# Fitting a nanobody to a Dabb family protein

The binder covers a patch of helices and loops on a Dabb family protein from Alphaproteobacteria. A proline and two valines offer nonpolar surface there, among several acidic side chains. The binder is a nanobody, with three binding loops, CDR1 to CDR3, on a supporting framework.

Target sequence: MIRHCVFVKFRADVTAAQKQAVYDSLNGLRDTIPGMVDAAFGPNISPEGKSKGYDDGFTMDFENAVARDVYLEDPGHKKAAGEMVSLLQDGGESVLVFDLEI

Starting binder: QVQLQESGGGLVQAGGSLRLSCAASGRIFDYTVMGWFRQAPGKEREFVAAVIWGTGKTYNADSVKGRFTISRDNAKNTVSLQMNSLKPEDTAVYYCAAYVIDKRRGESELYWGQGTQVTVSS

Backbone model:
């Protein structure tokens, strides 16, 4: 199983409603992507002061690499990711991706 | 249990074409994802193309979009990859994959073929 972790830096003017709209679009992909088995979205709640500006993000669990790669190429994912990137401080430079095996 | 057999690899000049095939033996369900991955020496395996068996919906990596076409033949339990306008950077071992989902039993399994070499000379 693969945990796909995505952490981002939204602009200061981005509202909670705007963040939620992007998260809802991504979460809806669970109905169409074979092997997308879980997702969680929200703010970074770590008290350690080590977020380095990555104060928001999400995780997705995929059964395997085939499921994860189909997700990455899905037009619905690409559209939602493009909408998210438009809300970030420095576009794609404000995205941190970390995939781990679980 | 599913077994995958690739065929169609070989040596081709840049700008040329090849057609890869992958035959699956065993039970294939509508929720199965079949497709192709490739791995060049010293590089990570990368996604090339996939099809969802039941719907026929296809996916292509950006690096091959417009050049490679994946298709399925339900009667033969086969997926094929038509590779056109080949470039030297397409040189890799191509692996067939099948992500078989049995929703009735709540079971799934990922199967890989042995791989077939594609070499594109300049």
């Amino acid at each position: 199983m693969i945990r796909h972790c995505v952490f981002v830096k939204f602009r200061a003017d981005v509202t909670a409603a705007q963040k939620q709209a992007v998260y809802d679009s991504l979460n809806g992909l669970r109905d169409t992507i074979p092997g997308m088995v879980d997702a969680a979205f929200g703010p970074n709640i770590s008290p350690e002061g080590k977020s380095k500006g990555y104060d928001d993000g999400f995780t997705m669990d995929f059964e395997n690499a085939v499921a994860r790669d189909v997700y990455l190429e899905d037009p619905g994912h690409k559209k939602a990711a493009g909408e998210m990137v438009s809300l970030l401080q420095d576009g794609g430079e404000s995205v941190l991706v970390f995939d781990l095996e679980i | 249990q599913v077994q995958l057999q690739e065929s169609g690899g070989g040596l081709v000049q840049a700008g040329g074409s090849l057609r890869l095939s992958c035959a699956a033996s065993g039970r294939i369900f509508d929720y199965t994802v079949m497709g192709w991955f490739r791995q060049a020496p010293g590089k990570e395996r990368e996604f090339v193309a996939a099809v969802i068996w039941g719907t026929g919906k296809t996916y292509n990596a950006d690096s091959v979009k417009g050049r490679f076409t994946i298709s399925r033949d339900n009667a033969k339990n086969t997926v094929s990859l038509q590779m056109n306008s080949l470039k030297p950077e397409d040189t890799a071992v191509y692996y067939c994959a099948a992500y078989v989902i049995d929703k009735r039993r709540g079971e799934s399994e990922l199967y890989w073929g042995q791989g077939t070499q594609v070499t594109v000379s300049s």

All structures and effects on binding here are computed, and none has been tested experimentally. Numbering runs sequentially along each chain, without an antibody scheme.

The patch includes target loop residues P34, G35, E63, N64 and D74, and helical residues T32, V66, A67, V70 and E73. Each trial edits the template, meaning the best binder so far, initially the starting design.

## Trial 1

Problem: Would you expect I to L at position 52, Y to L at 59 and Y to R at 99 to destabilise the complex?

Solution: Yes, it is predicted to be much less stable, so the template stays. Binder I52 rests on target P34, Y59 on V70, E73 and D74, and Y99 on G35, E63, N64 and V66. The variant cannot be placed reliably. Losing both aromatic rings may remove too much packing.

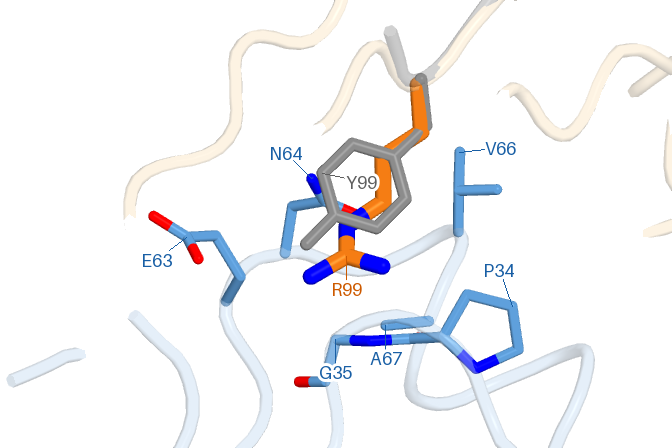
Y to R at position 99, overlaid on the template's pose, with the old side chain gray, the new one orange and target residues, including E63 and V66, blue. The close-ups each come from a single predicted structure, whose polar contacts are dashed; only those that persist from model to model count as bonds in the text.

## Trial 2

Problem: Do A to L at position 50 and Y to R at 59 leave binding better or worse?

Solution: Far worse, by prediction, and neither edit is kept. Binder A50 only grazes target V70, which binder Y59 also covers. No dependable pose emerges, but leucine may crowd this spot, and charged arginine may cover valine poorly.

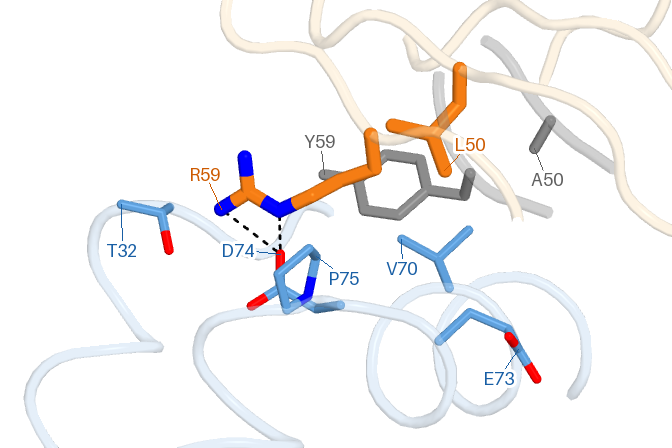
Y to R at position 59 and A to L at 50, with target V70, E73 and D74.

## Trial 3

Problem: With V to W at position 33 and L to T at 110, does the binder become less sticky?

Solution: Yes, much less sticky in the model, so the template stands. Binder V33 and L110 both touch target V66, and reach P34 and N64 respectively. The new contacts are uncertain. Tryptophan may be too bulky, or threonine too small and polar.

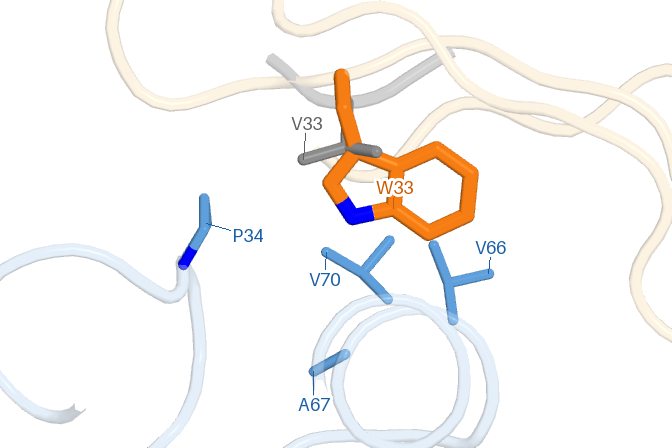
V to W at position 33, overlaid on the template's pose beside target P34, V66 and V70.

## Trial 4

Problem: Is this a worse binder after S to K at position 108 and L to R at 110?

Solution: Yes, it is expected to bind far worse and is dropped. In the template, S108 hydrogen-bonds to target E63 while L110 covers target N64 and V66. Positive charges might seem suited to an acidic patch, yet the variant finds no convincing position. Local fit may matter more than overall charge.

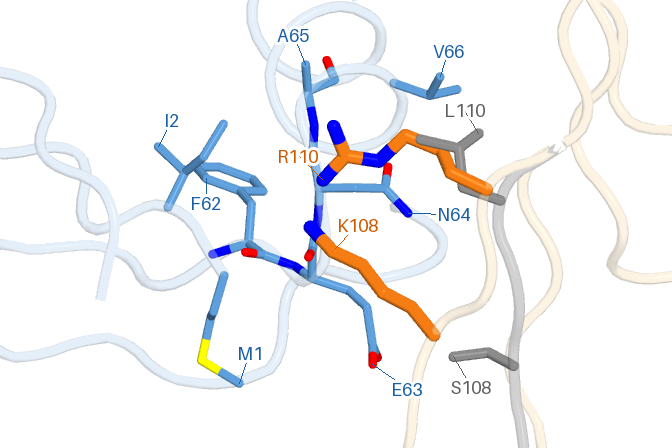
S to K at position 108 and L to R at 110, overlaid on the template's pose near target E63, N64 and V66.

## Trial 5

Problem: Does a variant with T to D at position 55, I to V at 101 and E to K at 107 outperform the template?

Solution: No, it is predicted to underperform and is set aside. Binder I101 leans on target P34, a contact the shorter valine does not hold. Positions 55 and 107 have no lasting target contact before or after, so their share of the effect is unclear.

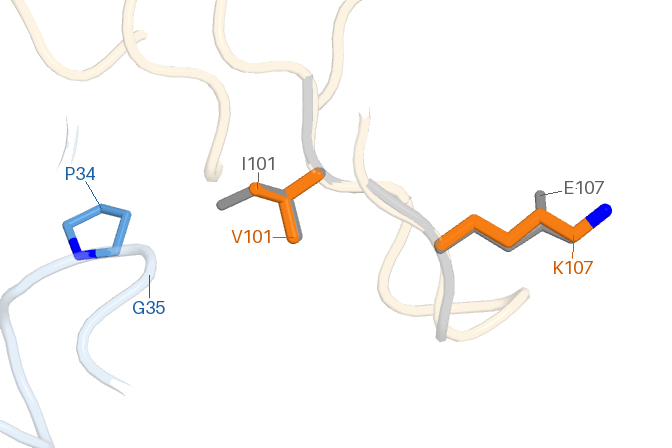
I to V at position 101 and E to K at 107, with target P34 and G35.

## Trial 6

Problem: Do Y to S at position 31, T to D at 55 and R to S at 104 make the binder less effective?

Solution: No, it is predicted to bind more effectively and becomes the template. Binder residue 31 skims target P34 either way, and the other two positions never steadily engage the target. The contacts do not explain this gain.

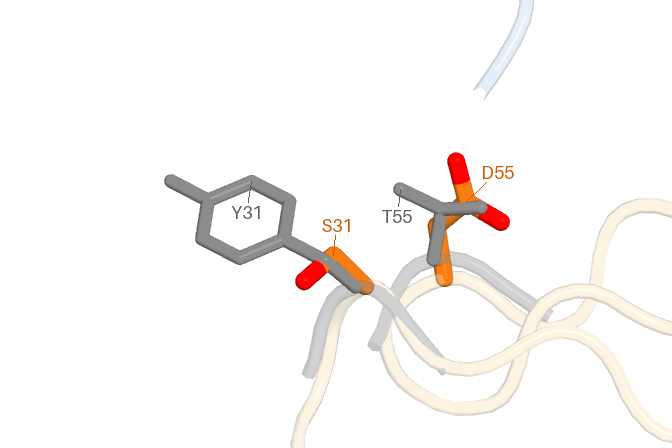
Y to S at position 31 and T to D at 55, with no target residue close enough to draw.

## Trial 7

Problem: Would you expect Y to R at position 99, I to G at 101 and S to G at 108 to destabilise the complex?

Solution: Yes, modelled stability falls sharply, and the template stays. Binder Y99 spans target P34, G35, E63, N64 and V66, while binder I101 brushes P34 and S108 hydrogen-bonds to E63. The variant's placement is unresolved. It lacks the ring and the serine hydroxyl, and its glycines may loosen CDR3.

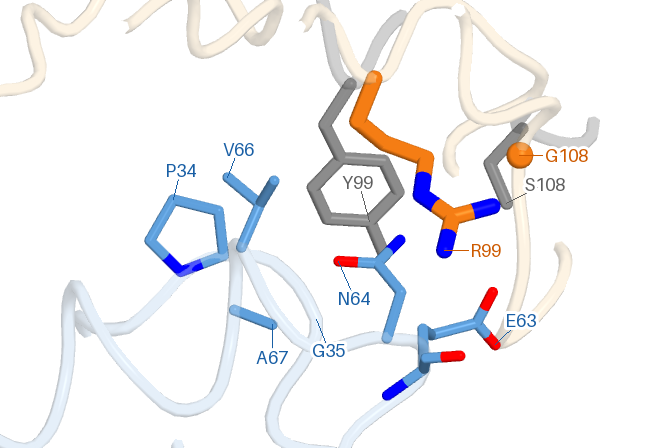
Y to R at position 99 and S to G at 108, overlaid on the template's pose near target E63, N64 and V66.

## Trial 8

Problem: Do K to R at position 57 and Y to F at 99 leave binding better or worse?

Solution: Better, by prediction, and both edits enter the template. Binder residue 57 trades a salt bridge with target D74 for a hydrogen bond to the backbone of target T32, while binder Y59 gains a hydrogen bond to D74. Binder F99 keeps tyrosine's packing except on target P34, suggesting that the ring matters more than the hydroxyl. Neither edit can be credited alone.

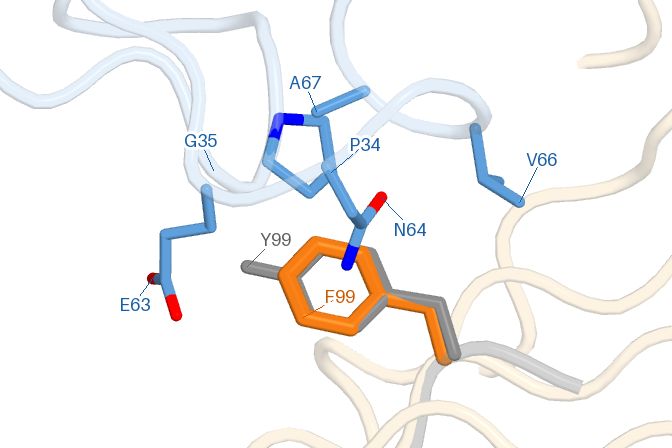
Y to F at position 99, with target G35, E63, N64 and V66.

## Trial 9

Problem: With S to R at position 31, I to M at 101 and L to Y at 110, does the binder become less sticky?

Solution: Yes, it is predicted to be far less sticky and is discarded. Binder S31 lightly meets target P34, which I101 packs against, and binder L110 lies on target N64 and V66. No trustworthy arrangement is found for the variant, perhaps because its longer side chains crowd these surfaces.

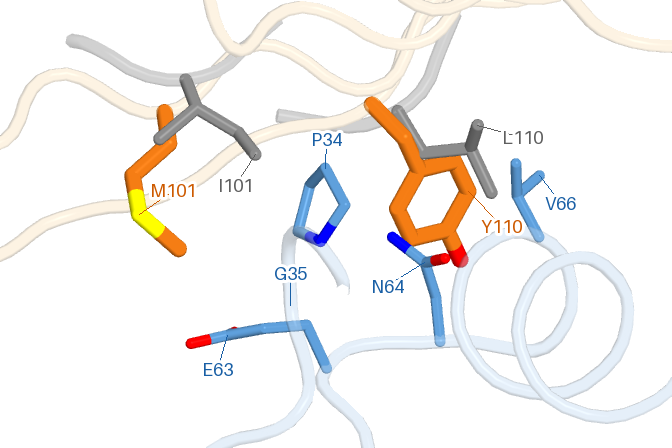
L to Y at position 110 and I to M at 101, with target P34, N64 and V66.

## Trial 10

Problem: Is this a worse binder after F to G at position 99 and L to I at 110?

Solution: Yes, computed binding is far worse, so the template holds. Where binder F99 covers target G35, E63, N64 and V66, glycine merely grazes the last two. Binder I110 keeps leucine's partners and adds target A65. Binder I101 leaves target P34 for E63, where binder S108 also gains contact. The missing ring is the likelier cause, though it is not tested alone.

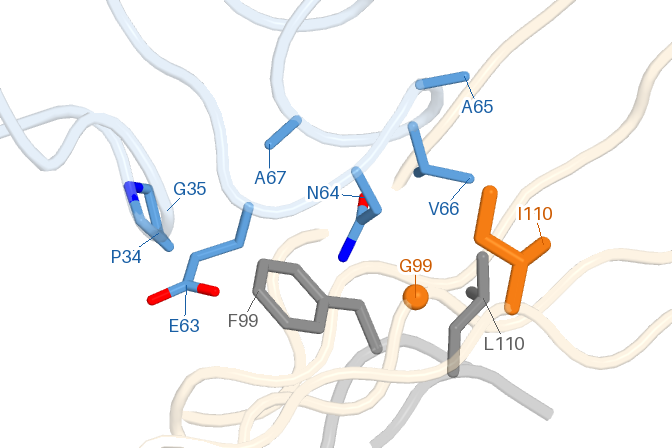
F to G at position 99 and L to I at 110, with target E63, N64, A65 and V66.

## Trial 11

Problem: Does a variant with D to S at position 55, R to K at 57 and F to Y at 99 outperform the template?

Solution: No, it underperforms in the model and is not kept. Binder K57 regains its salt bridge to target D74, and binder Y99 hydrogen-bonds to target E63. However, the hydrogen bonds from binder 57 to target T32 and binder Y59 to D74 disappear. Position 55 still has no steady contact. Together with trial 8, this supports R57 and F99 as a pair.

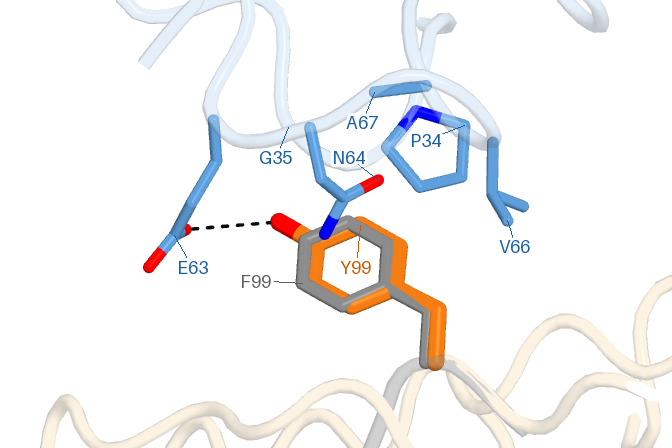
F to Y at position 99, with target G35, E63, N64 and V66.

## Trial 12

Problem: Do R to S at position 57, F to W at 99 and L to A at 110 make the binder less effective?

Solution: Yes, far less effective by prediction, leaving the template unchanged. The variant has no reliable pose. Serine may fall short of target T32, alanine may uncover target N64 and V66, and tryptophan may overfill phenylalanine's place beside them.

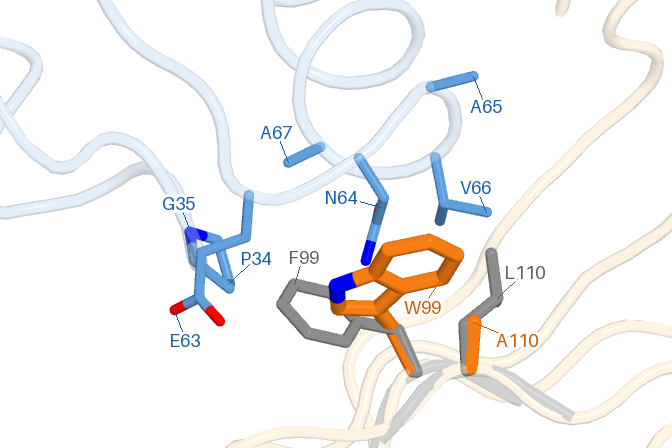
F to W at position 99 and L to A at 110, overlaid on the template's pose near target E63, N64 and V66.

## Trial 13

Problem: Would you expect F to M at position 99 and I to L at 101 to destabilise the complex?

Solution: Yes, it is predicted to be less stable, and the edits are dropped. Binder L101 still meets target P34. Binder M99 loses target E63 but adds P34 and A67. Wider reach need not mean better packing, and a flat, rigid ring may suit this site better than a flexible chain.

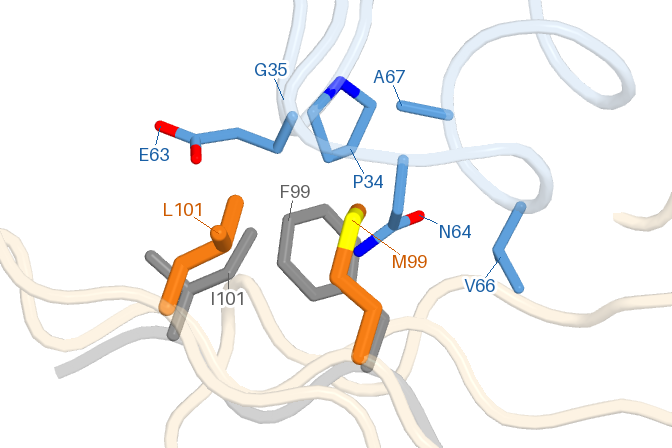
F to M at position 99 and I to L at 101, with target P34, E63 and A67.

## Trial 14

Problem: Do R to K at position 57, Y to W at 59 and S to N at 108 leave binding better or worse?

Solution: Worse, as modelled, so the template remains. Binder K57 swaps target T32 for D74, binder W59 keeps target V70 and D74 but loses E73, and binder N108 preserves the hydrogen bond to target E63 and adds packing. Target V66 loses binder V33 and F99 while gaining W112, suggesting that the larger side chains shift the interface.

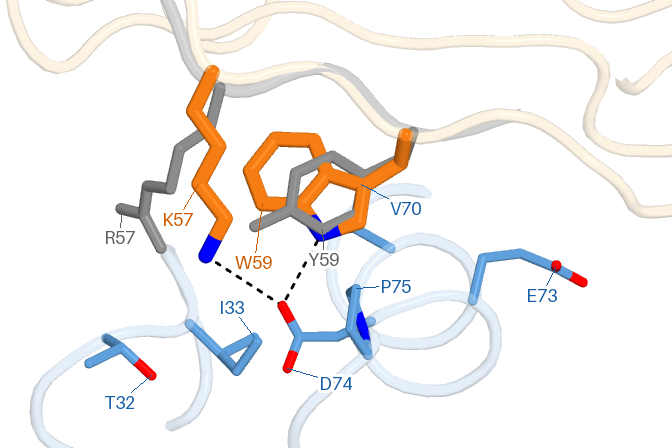
Y to W at position 59 and R to K at 57, with target T32, V70, E73 and D74.

## Trial 15

Problem: With S to T at position 31, I to S at 101 and L to R at 110, does the binder become less sticky?

Solution: Yes, it is expected to be much less sticky, and nothing carries forward. In the template, S31 grazes target P34, I101 rests on it, and L110 covers target N64 and V66. The variant's contacts cannot be established, but serine and arginine are probably poor substitutes for that nonpolar packing.

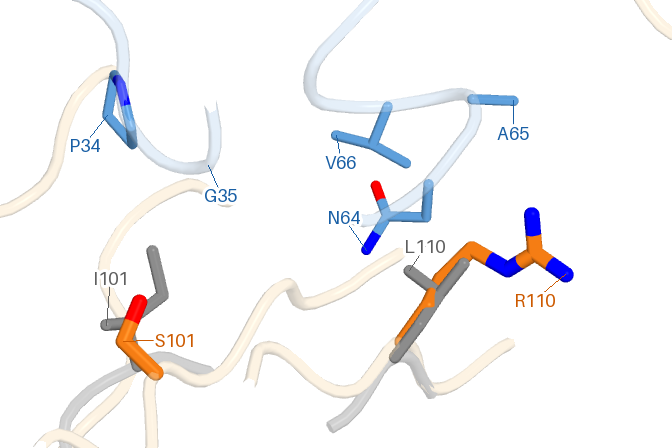
L to R at position 110 and I to S at 101, overlaid on the template's pose near target P34, N64 and V66.

## Trial 16

Problem: Is this a worse binder after V to L at position 33, Y to Q at 59 and I to V at 101?

Solution: No, it is predicted to bind better and becomes the template. Binder L33 keeps target P34 and exchanges V66 for A67 and V70. Binder Q59 preserves tyrosine's packing partners and hydrogen bond to target D74, so a ring appears unnecessary there. Binder R57 now both hydrogen-bonds to target T32 and forms a salt bridge with D74, and binder F47 gains target V70. These gains seem to outweigh binder V101's fainter touch on target P34 and binder F99's loss of target V66.

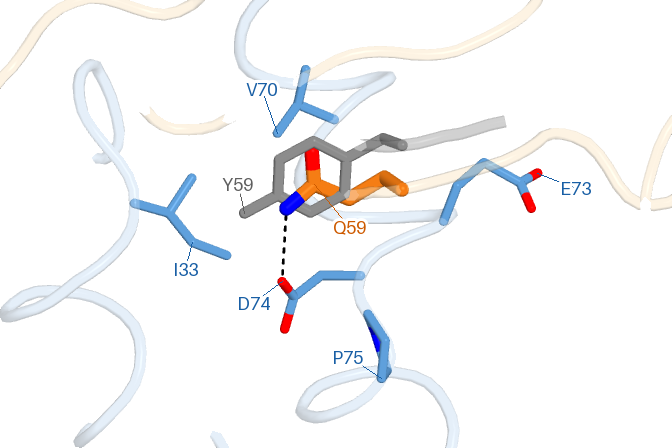
Y to Q at position 59, with target V70, E73 and D74.

## Trial 17

Problem: Does a variant with R to L at position 57 and L to Y at 110 outperform the template?

Solution: No, it falls far behind in predicted binding and is rejected. No credible pose is found. Leucine cannot make arginine's polar links to target T32 and D74, and tyrosine may be too large against target N64 and V66.

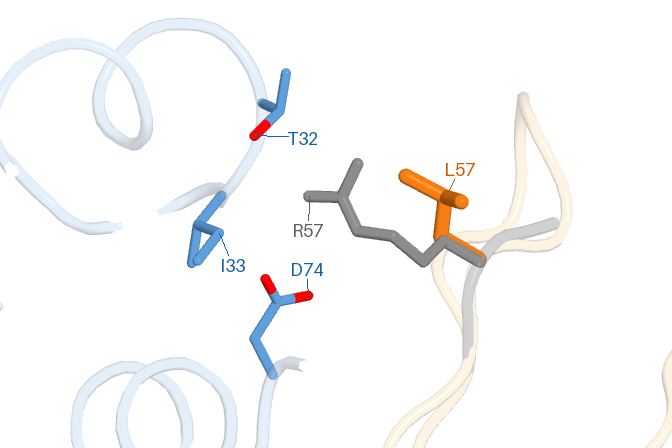
R to L at position 57, overlaid on the template's pose beside target T32, I33 and D74.

## What this target wants

The best design comes from trial 16 and carries the edits of trials 6, 8 and 16. It is predicted to bind far better than the start, with moderate confidence in its modelled interface.

Final binder: QVQLQESGGGLVQAGGSLRLSCAASGRIFDSTLMGWFRQAPGKEREFVAAVIWGDGRTQNADSVKGRFTISRDNAKNTVSLQMNSLKPEDTAVYYCAAFVVDKSRGESELYWGQGTQVTVSS

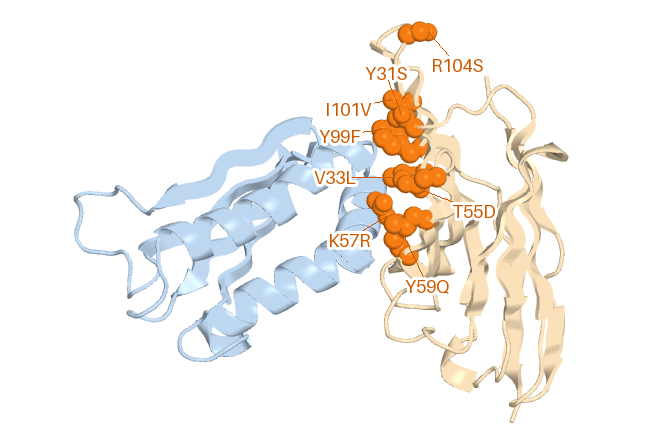
The final complex, with the target pale blue, the binder pale orange and side chains that differ from the start as orange spheres.

The predictions favor closely fitted nonpolar side chains over target P34, V66 and V70, supplied by binder L33, I52 and L110 and framework F37, F47 and W112. At binder position 99 they favor phenylalanine, lying across target G35, E63 and N64.

Around that packing, they favor specific polar partners: arginine at 57 for target T32 and D74, glutamine at 59 to pack and hydrogen-bond to D74, and serine at 108 for target E63. Binder D62 also pairs with target K78.

They disfavor glycine, arginine, methionine or tryptophan at 99, and new positive charges at packing positions. Every variant replacing binder L110 is predicted to bind far worse, so leucine is the prudent choice there. Because edits always come in groups, each of these preferences remains an inference.